# Fitting a nanobody to an arsenate reductase-like protein

The site on this arsenate reductase-like protein from Spirochaeta thermophila poses a problem of mixed chemistry. Hydrophobic side chains lie among charged ones, across helices, strands and loops. A binder must cover the greasy parts while compensating any polar group that it takes away from water.

The target sequence is: MVCIWRCEVNIIVYGTRKCRNTQKAIRFFKERRIPVQFFDLTERPFSPGEARKIAQALGNDVIDTESRLYRERLAFMEVSLEELLLEHPGALRTPVVREGTRITAGYVPEVWSSWFS

The starting nanobody is: QVQLVESGGGSVQAGGSLRLSCAASGKTLRYATFGWFRQAPGKEREGVAALIARGGRTYYADSVKGRFTVSLDNAKNTVYLQMNSLKPEDTALYYCAAFLGVLLDEIRASDFDYWGQGTQVTVSA

Modelled complex:
């Protein structure tokens, strides 16, 4: 069956090239022939506006509390969520995946699949 | 993949209270965003409240803020809408809705994939 409008989705994957979950997310979309834009947080940080929106939407869920950076340093500092998003991608629960106004943190392919049905 | 069943609607006098329930079943509900919407006769469906299952963040339309409370019982996978200080203007068919993920902006019906059948709330003067 040919899907006309609703089969054309624009996915943004925010993460880093070394993050295994980010790599797996990119592969997930490509294998399903879903257009995906990779946004490498080590090459370009979130804009302040994006960081604010993501912080408001995801809250603390965007933090990878198991990351070494967070456990060993950032957990002991007064660092805002916005600052983490802008300056500390190693502490984020990458990938952050966006489809239009919908967003997730972490590797959750079952959620992404629900966006295409 | 997600099923939603509302209950708790009915008739009440202005100033009264009702609690709506939305029993949810399905996969990965821990990633769900739940919404309550309502539609009065001759009006467009409007967002009332939303709750993000992860973290428990809530959002309310200005018209119900301070009067309505949305909550989630994770053990029962049930979303509640506690409606206090009800006004005749709250009369509508109330819908529970969900999608998996989180919204970056305002509650809009077009963002929700799964819908219940609705439960009628009637508030008499």
């Amino acid at each position: 069956m040919v899907c006309i409008w609703r089969c054309e989705v624009n996915i943004i994957v925010y993460g880093t090239r070394k993050c295994r979950n980010t790599q797996k997310a990119i592969r997930f979309f490509k294998e399903r022939r879903i257009p995906v834009q990779f946004f490498d947080l080590t090459e370009r940080p979130f804009s302040p506006g994006e960081a604010r929106k993501i912080a408001q939407a995801l809250g603390n869920d965007v933090i990878d509390t198991e990351s070494r950076l967070y456990r060993e340093r950032l957990a002991f500092m007064e660092v805002s969520l916005e600052e983490l998003l802008l300056e500390h991608p190693g502490a984020l629960r990458t990938p952050v995946v966006r489809e239009g106004t919908r967003i997730t943190a972490g590797y959750v392919p079952e959620v992404w699949s629900s966006w295409f049905s | 993949q997600v099923q939603l069943v509302e209950s708790g609607g009915g008739s009440v006098q202005a100033g009264g209270s009702l609690r709506l329930s939305c029993a949810a079943s399905g996969k990965t509900l821990r990633y769900a965003t739940f919404g309550w919407f309502r539609q009065a006769p001759g009006k467009e469906r409007e967002g009332v409240a939303a709750l993000i299952a992860r973290g428990g963040r809530t959002y309310y339309a200005d018209s119900v803020k301070g009067r309505f409370t949305v909550s989630l019982d994770n053990a029962k996978n049930t979303v509640y809408l506690q409606m206090n200080s009800l006004k005749p203007e709250d009369t509508a068919l109330y819908y529970c809705a969900a999608f998996l993920g989180v919204l970056l902006d305002e509650i809009r019906a077009s963002d929700f994939d799964y819908w219940g059948q609705g439960t009628q709330v009637t508030v008499s003067a």

All structures and outcomes here are computed predictions, and none has been tested experimentally. Residues are numbered sequentially along each chain, without an antibody numbering scheme. Each mutant of the nanobody is built from the current lead, the best design so far, and compared with it.

## CDR3 and its neighbours along the target strand

The first mutant has tryptophan in place of Phe99 and proline in place of Asp113, and the modelled interface deteriorates sharply. In the starting design, both CDR3 residues engage target Arg102, the ring by packing and the carboxylate through a salt bridge. The mutant has no reliable placement. Lost charge, added bulk or a constrained backbone could each be responsible.

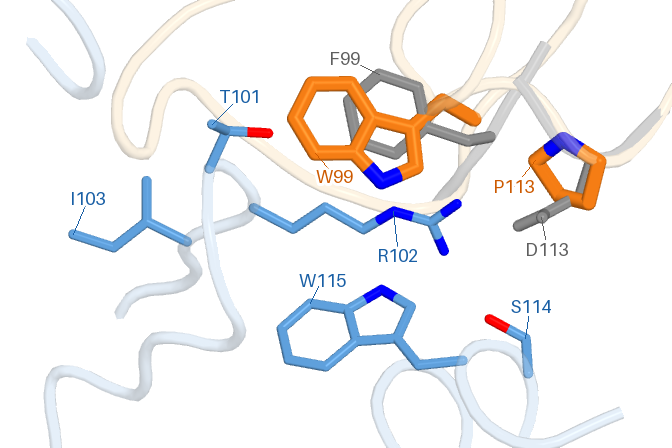
Tryptophan in place of Phe99 and proline in place of Asp113 are overlaid on the earlier pose, with old side chains gray, new ones orange, and target residues including Arg102 and Trp115 blue. Here and below, any dashes link polar atoms that lie close in one sampled model; the discussion ignores those that don't recur across predictions.

With asparagine in place of Arg57 and tyrosine in place of Leu100, the modelled interface holds steady. In CDR2, asparagine keeps the hydrogen bond to the backbone of target Gln56 and also reaches that of Ala57. In CDR3, tyrosine rests on target Val111 and Ser114 and keeps the backbone bond to Trp115, as leucine does. Both seem to serve much the same roles as before, and neither is kept.

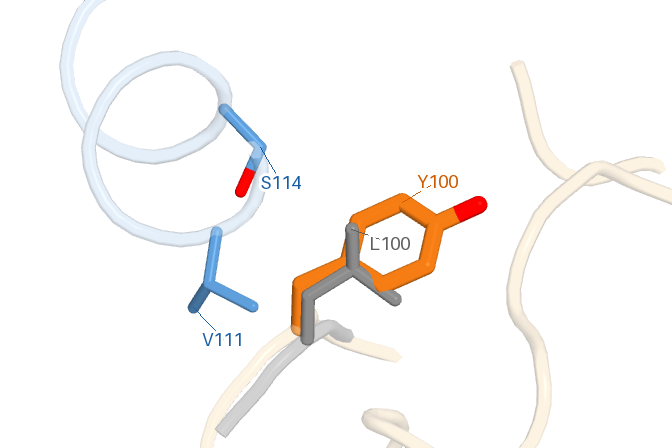
Tyrosine in place of Leu100 is shown with target Val111 and Ser114.

Threonine in place of Leu100, together with alanine in place of Leu104, makes the modelled interface deteriorate. The current lead nests Leu104 among target Lys53, Ile54, Arg98, Thr101 and Ile103. The mutant's pose is uncertain, but shrinking both leucines plausibly gives up useful hydrophobic packing.

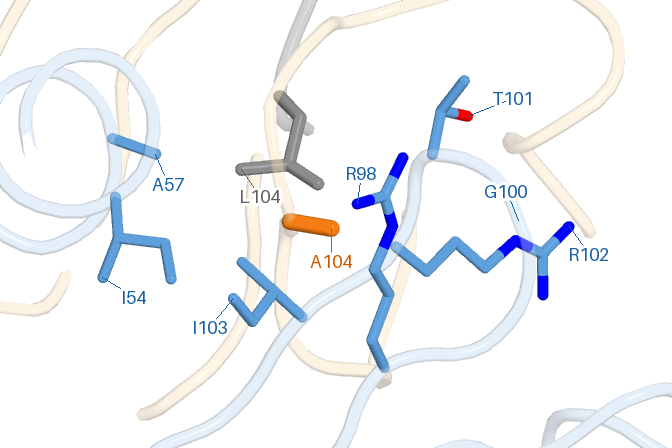
Alanine in place of Leu104 is overlaid on the earlier pose near target Ile54, Arg98 and Ile103.

Given only valine in place of Asp113, the modelled interface deteriorates. Valine cannot form the salt bridge to target Arg102, and no dependable pose emerges. Because this mutation stands alone, it suggests more directly that the charge pair matters.

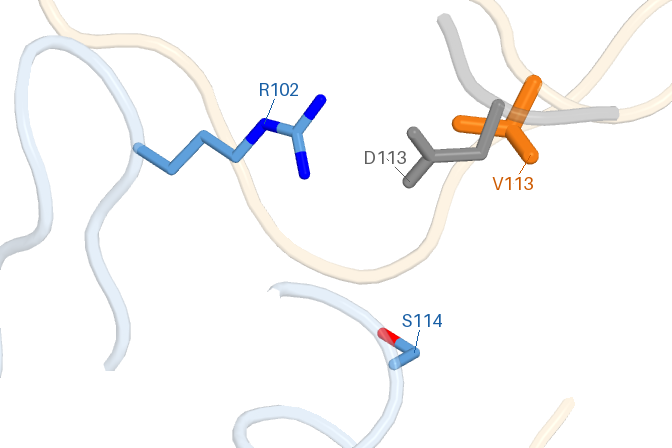
Valine in place of Asp113 is shown with target Arg102 and Ser114.

## Around the target loop at Thr101

Serine in place of Leu103 and tyrosine in place of Arg108 leave the modelled interface about the same. Within CDR3, Leu103 lies against target Thr101 and Arg108 just grazes it, whereas serine makes only glancing contact and tyrosine finds no lasting partner. Binder Asp111 also loses its hydrogen bonds to the target, at no evident net cost.

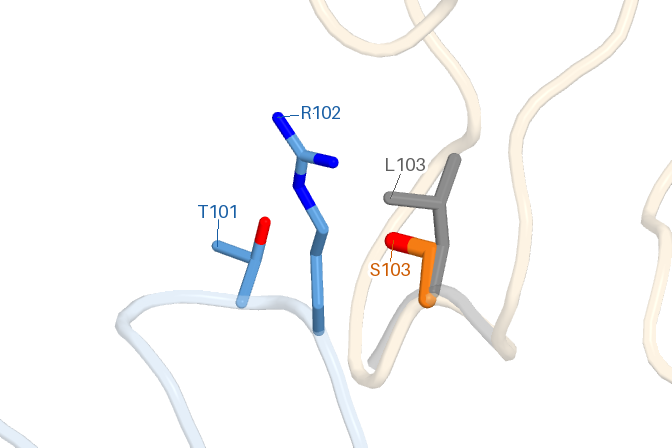
Serine in place of Leu103 is shown with target Thr101 and Arg102.

With isoleucine in place of Leu103, the modelled interface is essentially unchanged. Packing against target Thr101 fades to a light touch there and on Ala57, so leucine's exact shape seems dispensable. The starting design remains the current lead.

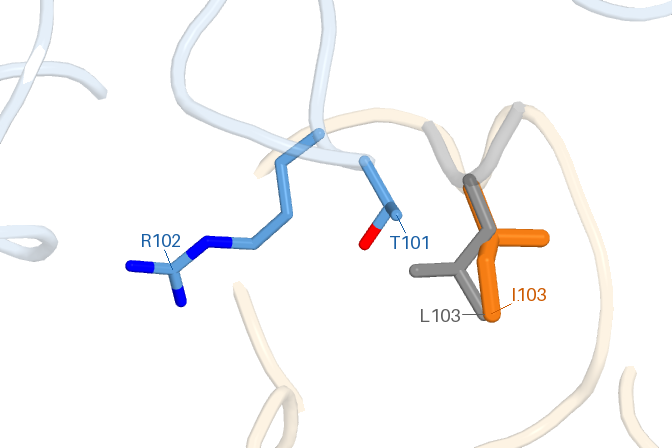
Isoleucine in place of Leu103 is shown with target Thr101 and Arg102.

The next mutant carries threonine in place of Arg57 and serine in place of Asp111, and the modelled interface improves greatly. Threonine gives up the bond to the backbone of target Gln56. Serine, in CDR3, retains aspartate's hydrogen bonds to target Thr101 and Arg102 and adds packing against that arginine. Elsewhere, binder Tyr31 gains a hydrogen bond to target Glu110, and binder Arg108 settles against target Thr101 as binder Leu103 eases away.

A neutral hydroxyl may be easier to accommodate here than a carboxylate, although the pairing prevents crediting serine alone. Both mutations enter the current lead.

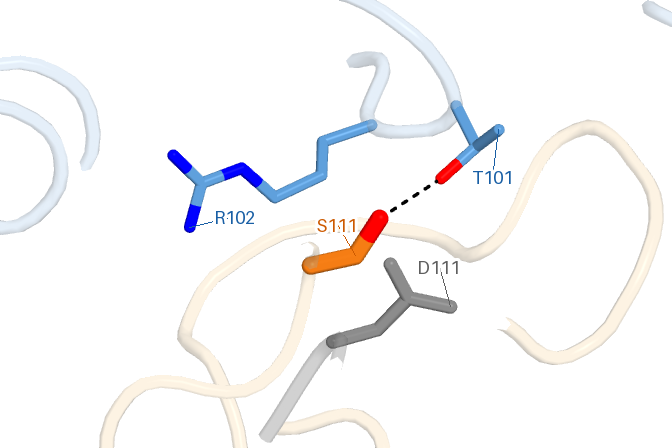
Serine in place of Asp111 is shown with target Thr101 and Arg102.

When the binder takes tyrosine in place of Leu100 and aspartate in place of Leu103, the modelled interface deteriorates severely. In the current lead, Leu100 covers target Val111 and Ser114 while Leu103 skims target Ala57 and Thr101. The mutant cannot be placed with confidence. Since the same tyrosine is tolerated in an earlier mutant, suspicion falls on the new negative charge.

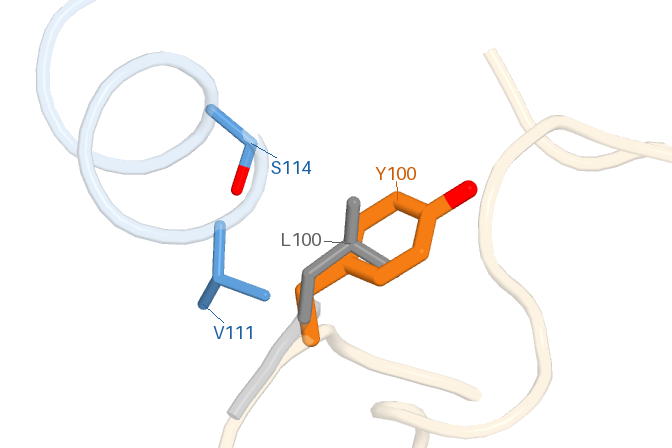
Tyrosine in place of Leu100 appears beside target Val111 and Ser114.

## CDR2 and CDR3 beside the target helix at Ala57

With alanine in place of Gly101 and phenylalanine in place of Leu104, the modelled interface deteriorates steeply. The CDR3 glycine brushes target Ile103, Thr104 and Val111, and the leucine sits between the target's helix and strands. Either enlargement might crowd the fit, but there is no trustworthy pose to show it.

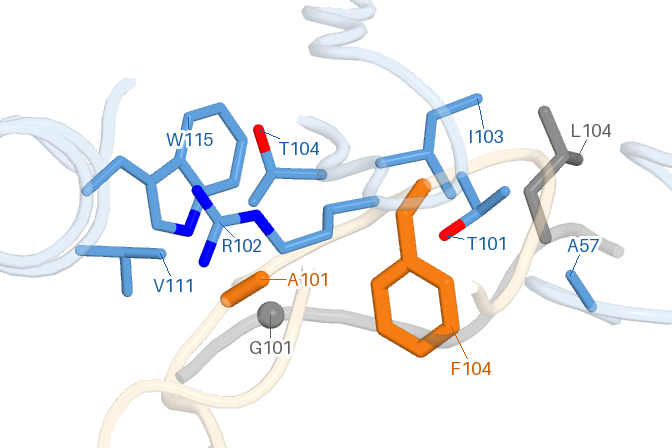
Alanine in place of Gly101 and phenylalanine in place of Leu104 are overlaid on the earlier pose near target Ala57, Ile103 and Val111.

Asparagine in place of Gly55 comes with arginine in place of Thr57, and the modelled interface improves. Where glycine has no stable contact, asparagine hydrogen-bonds to the backbone of target Ala57. The restored arginine lies against target Gln56 and bonds to its backbone, which threonine does not. Both CDR2 side chains are hydrogen-bond donors, likely a good match for exposed carbonyls near a helix end. The pair is carried forward.

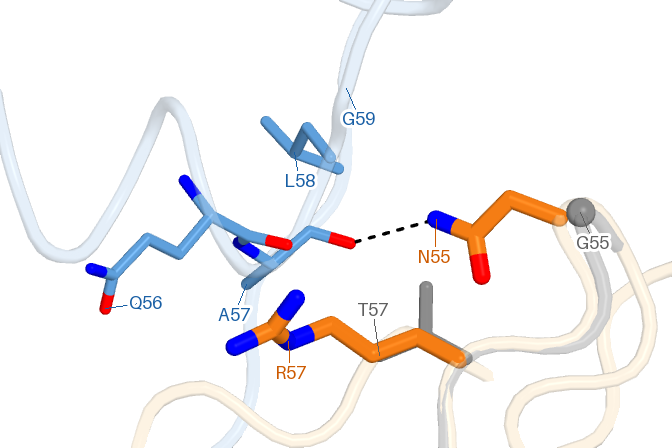
Asparagine in place of Gly55 and arginine in place of Thr57 are shown with target Gln56 through Gly59.

Alanine in place of Leu103 causes the modelled interface to deteriorate. Both side chains only skim target Ala57 and Thr101, so the contacts do not explain the loss.

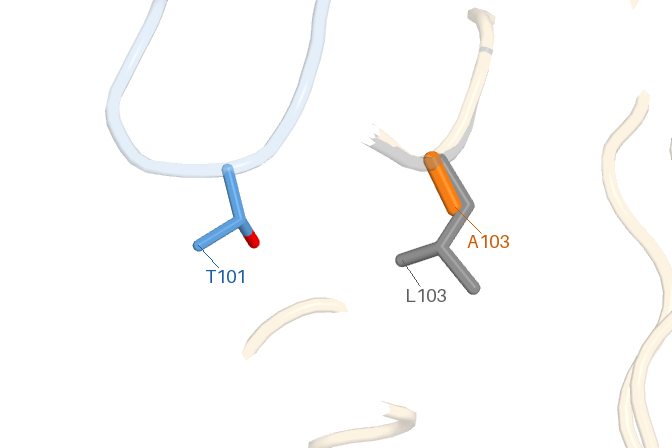
Alanine in place of Leu103 is shown with target Thr101.

For serine in place of Gly101 plus glutamate in place of Val102, the modelled interface deteriorates heavily. In the current lead, Val102 nestles against target Ala57, Leu58 and Ile103, pairing backbone to backbone with that isoleucine. The mutant docks differently, with glutamate forming a salt bridge to target Arg44 and serine grazing target Phe39, Arg44 and Glu50. The original site may not accommodate the charge, the loss of glycine or both.

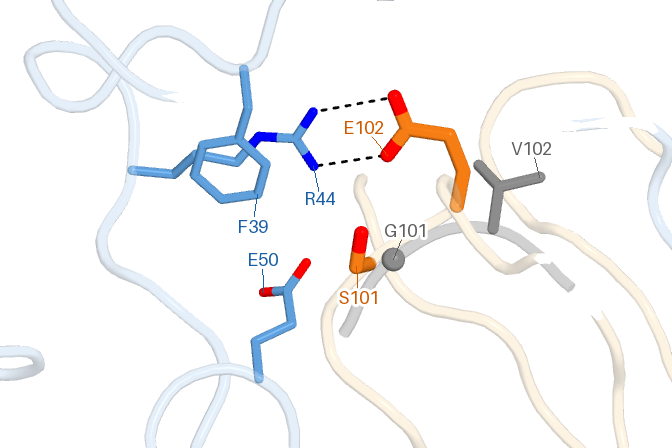
Serine in place of Gly101 and glutamate in place of Val102 are shown near target Phe39, Arg44 and Glu50, with the earlier binder overlaid on the mutant's pose.

## The centre and rim of the site

With isoleucine in place of Leu104 and aspartate in place of Ser111, the modelled interface deteriorates. Isoleucine keeps leucine's partners and adds target Ala57. Aspartate keeps serine's hydrogen bonds, but loses the packing against target Arg102 and brings its charge close to target Glu99. Repulsion would fit the earlier gain that accompanies serine, though isoleucine's different branching may also contribute.

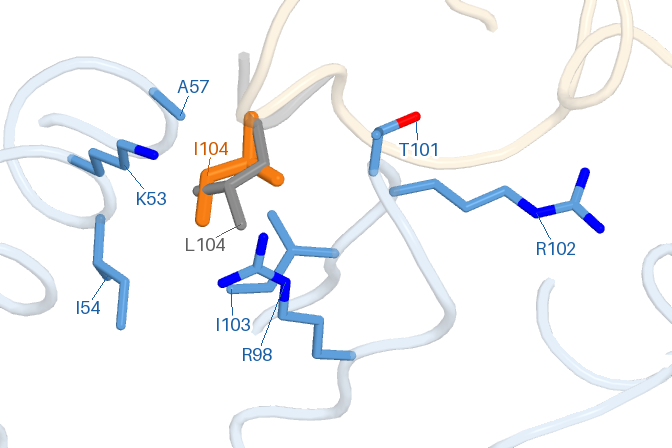
Isoleucine in place of Leu104 is shown among target Lys53, Ile54, Ala57, Arg98 and Ile103.

In CDR1, asparagine in place of Tyr31 leaves the modelled interface much as it is. Tyrosine spans target Val108, Glu110 and Val111 and hydrogen-bonds to the glutamate, while asparagine touches only Val111. The extra contacts apparently add little, but the current lead retains its tyrosine.

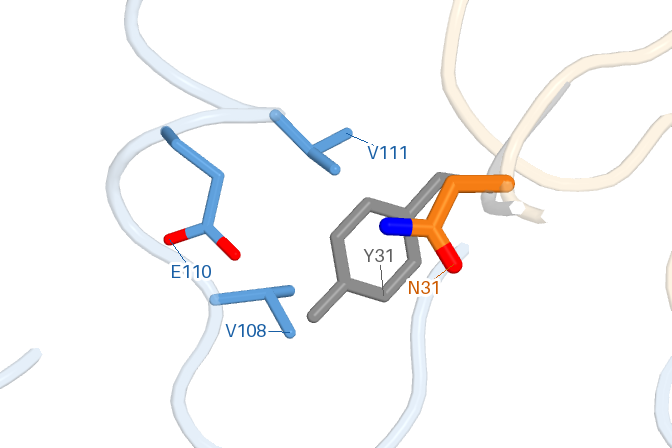
Asparagine in place of Tyr31 is shown with target Val108, Glu110 and Val111.

Glutamate in place of Leu103 makes the modelled interface deteriorate sharply. Unlike the lightly touching leucine, glutamate presses on target Thr101 and hydrogen-bonds to it. Some contacts appear elsewhere, but binder Phe99 leaves target Arg102 and binder Tyr31 leaves target Glu110. Together with the aspartate mutant, this suggests that negative charge suits binder position 103 poorly, even when it gains a hydrogen bond.

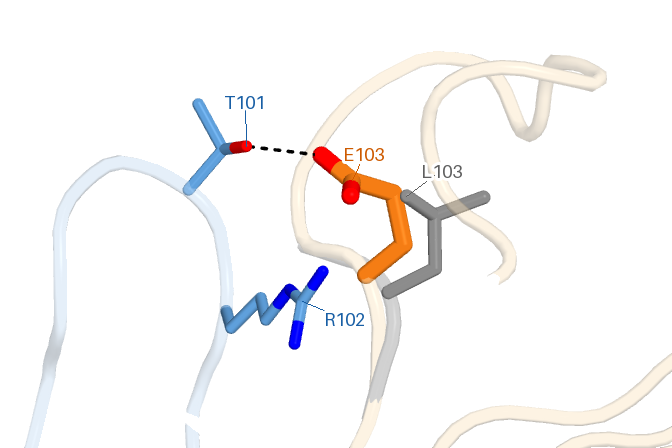
Glutamate in place of Leu103 is shown with target Thr101 and Arg102.

With asparagine in place of Val102, the modelled interface improves. Asparagine preserves the contact with target Leu58 and the backbone pairing with target Ile103, and trades valine's other packing for a hydrogen bond to the backbone of target Ala57. Binder Arg57 shifts its bond from the backbone of target Gln56 to the side chain. A compact, neutral amide probably satisfies the helix end without burying a charge, and the mutation is kept.

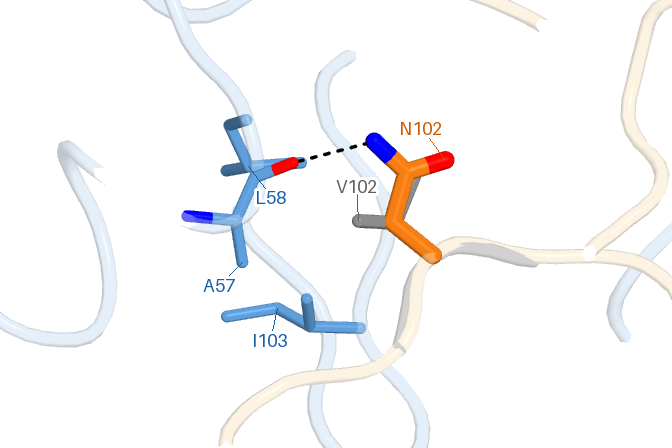
Asparagine in place of Val102 is shown with target Ala57, Leu58 and Ile103.

## The interface as a whole

The best design overall has asparagine in place of Gly55, asparagine in place of Val102 and serine in place of Asp111. Its modelled interface improves greatly on the starting one and is predicted with confidence.

Its sequence is: QVQLVESGGGSVQAGGSLRLSCAASGKTLRYATFGWFRQAPGKEREGVAALIARNGRTYYADSVKGRFTVSLDNAKNTVYLQMNSLKPEDTALYYCAAFLGNLLDEIRASSFDYWGQGTQVTVSA

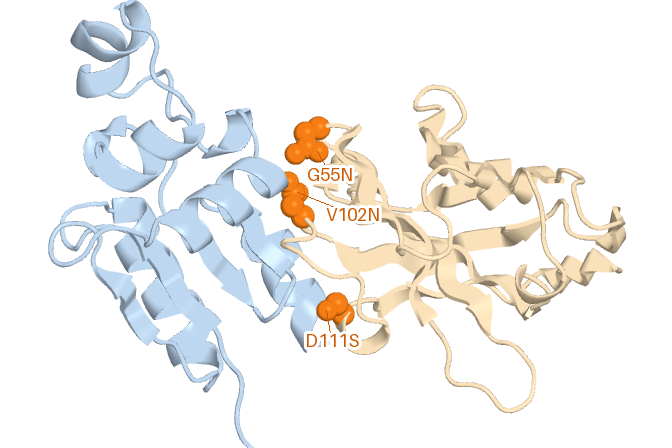
The whole complex is shown with the target pale blue, the binder pale orange and the side chains that differ from the start as orange spheres.

The predictions favor a CDR3 that pairs its backbone with target Thr101 and Ile103, seats Leu104 between helix and strands, and meets target Arg102 with Phe99 and the negative charge of Asp113. They favor a sizeable hydrophobic or aromatic side chain at binder position 100, and donors at binder positions 55, 57 and 102 facing the helix end around target Gln56 and Ala57. Small, neutral serine appears preferable at binder position 111. Of these preferences, only those at 102 and 113 rest on single mutations.

Binder position 31 accepts a smaller side chain, and position 103 tolerates isoleucine or serine in the starting design, though alanine does worse in a later lead. The predictions argue against removing Asp113 or placing an acid at 103. Less certainly, because the evidence comes from paired mutations, they disfavor acids at binder positions 102 and 111 and replacements for Gly101 or Leu104.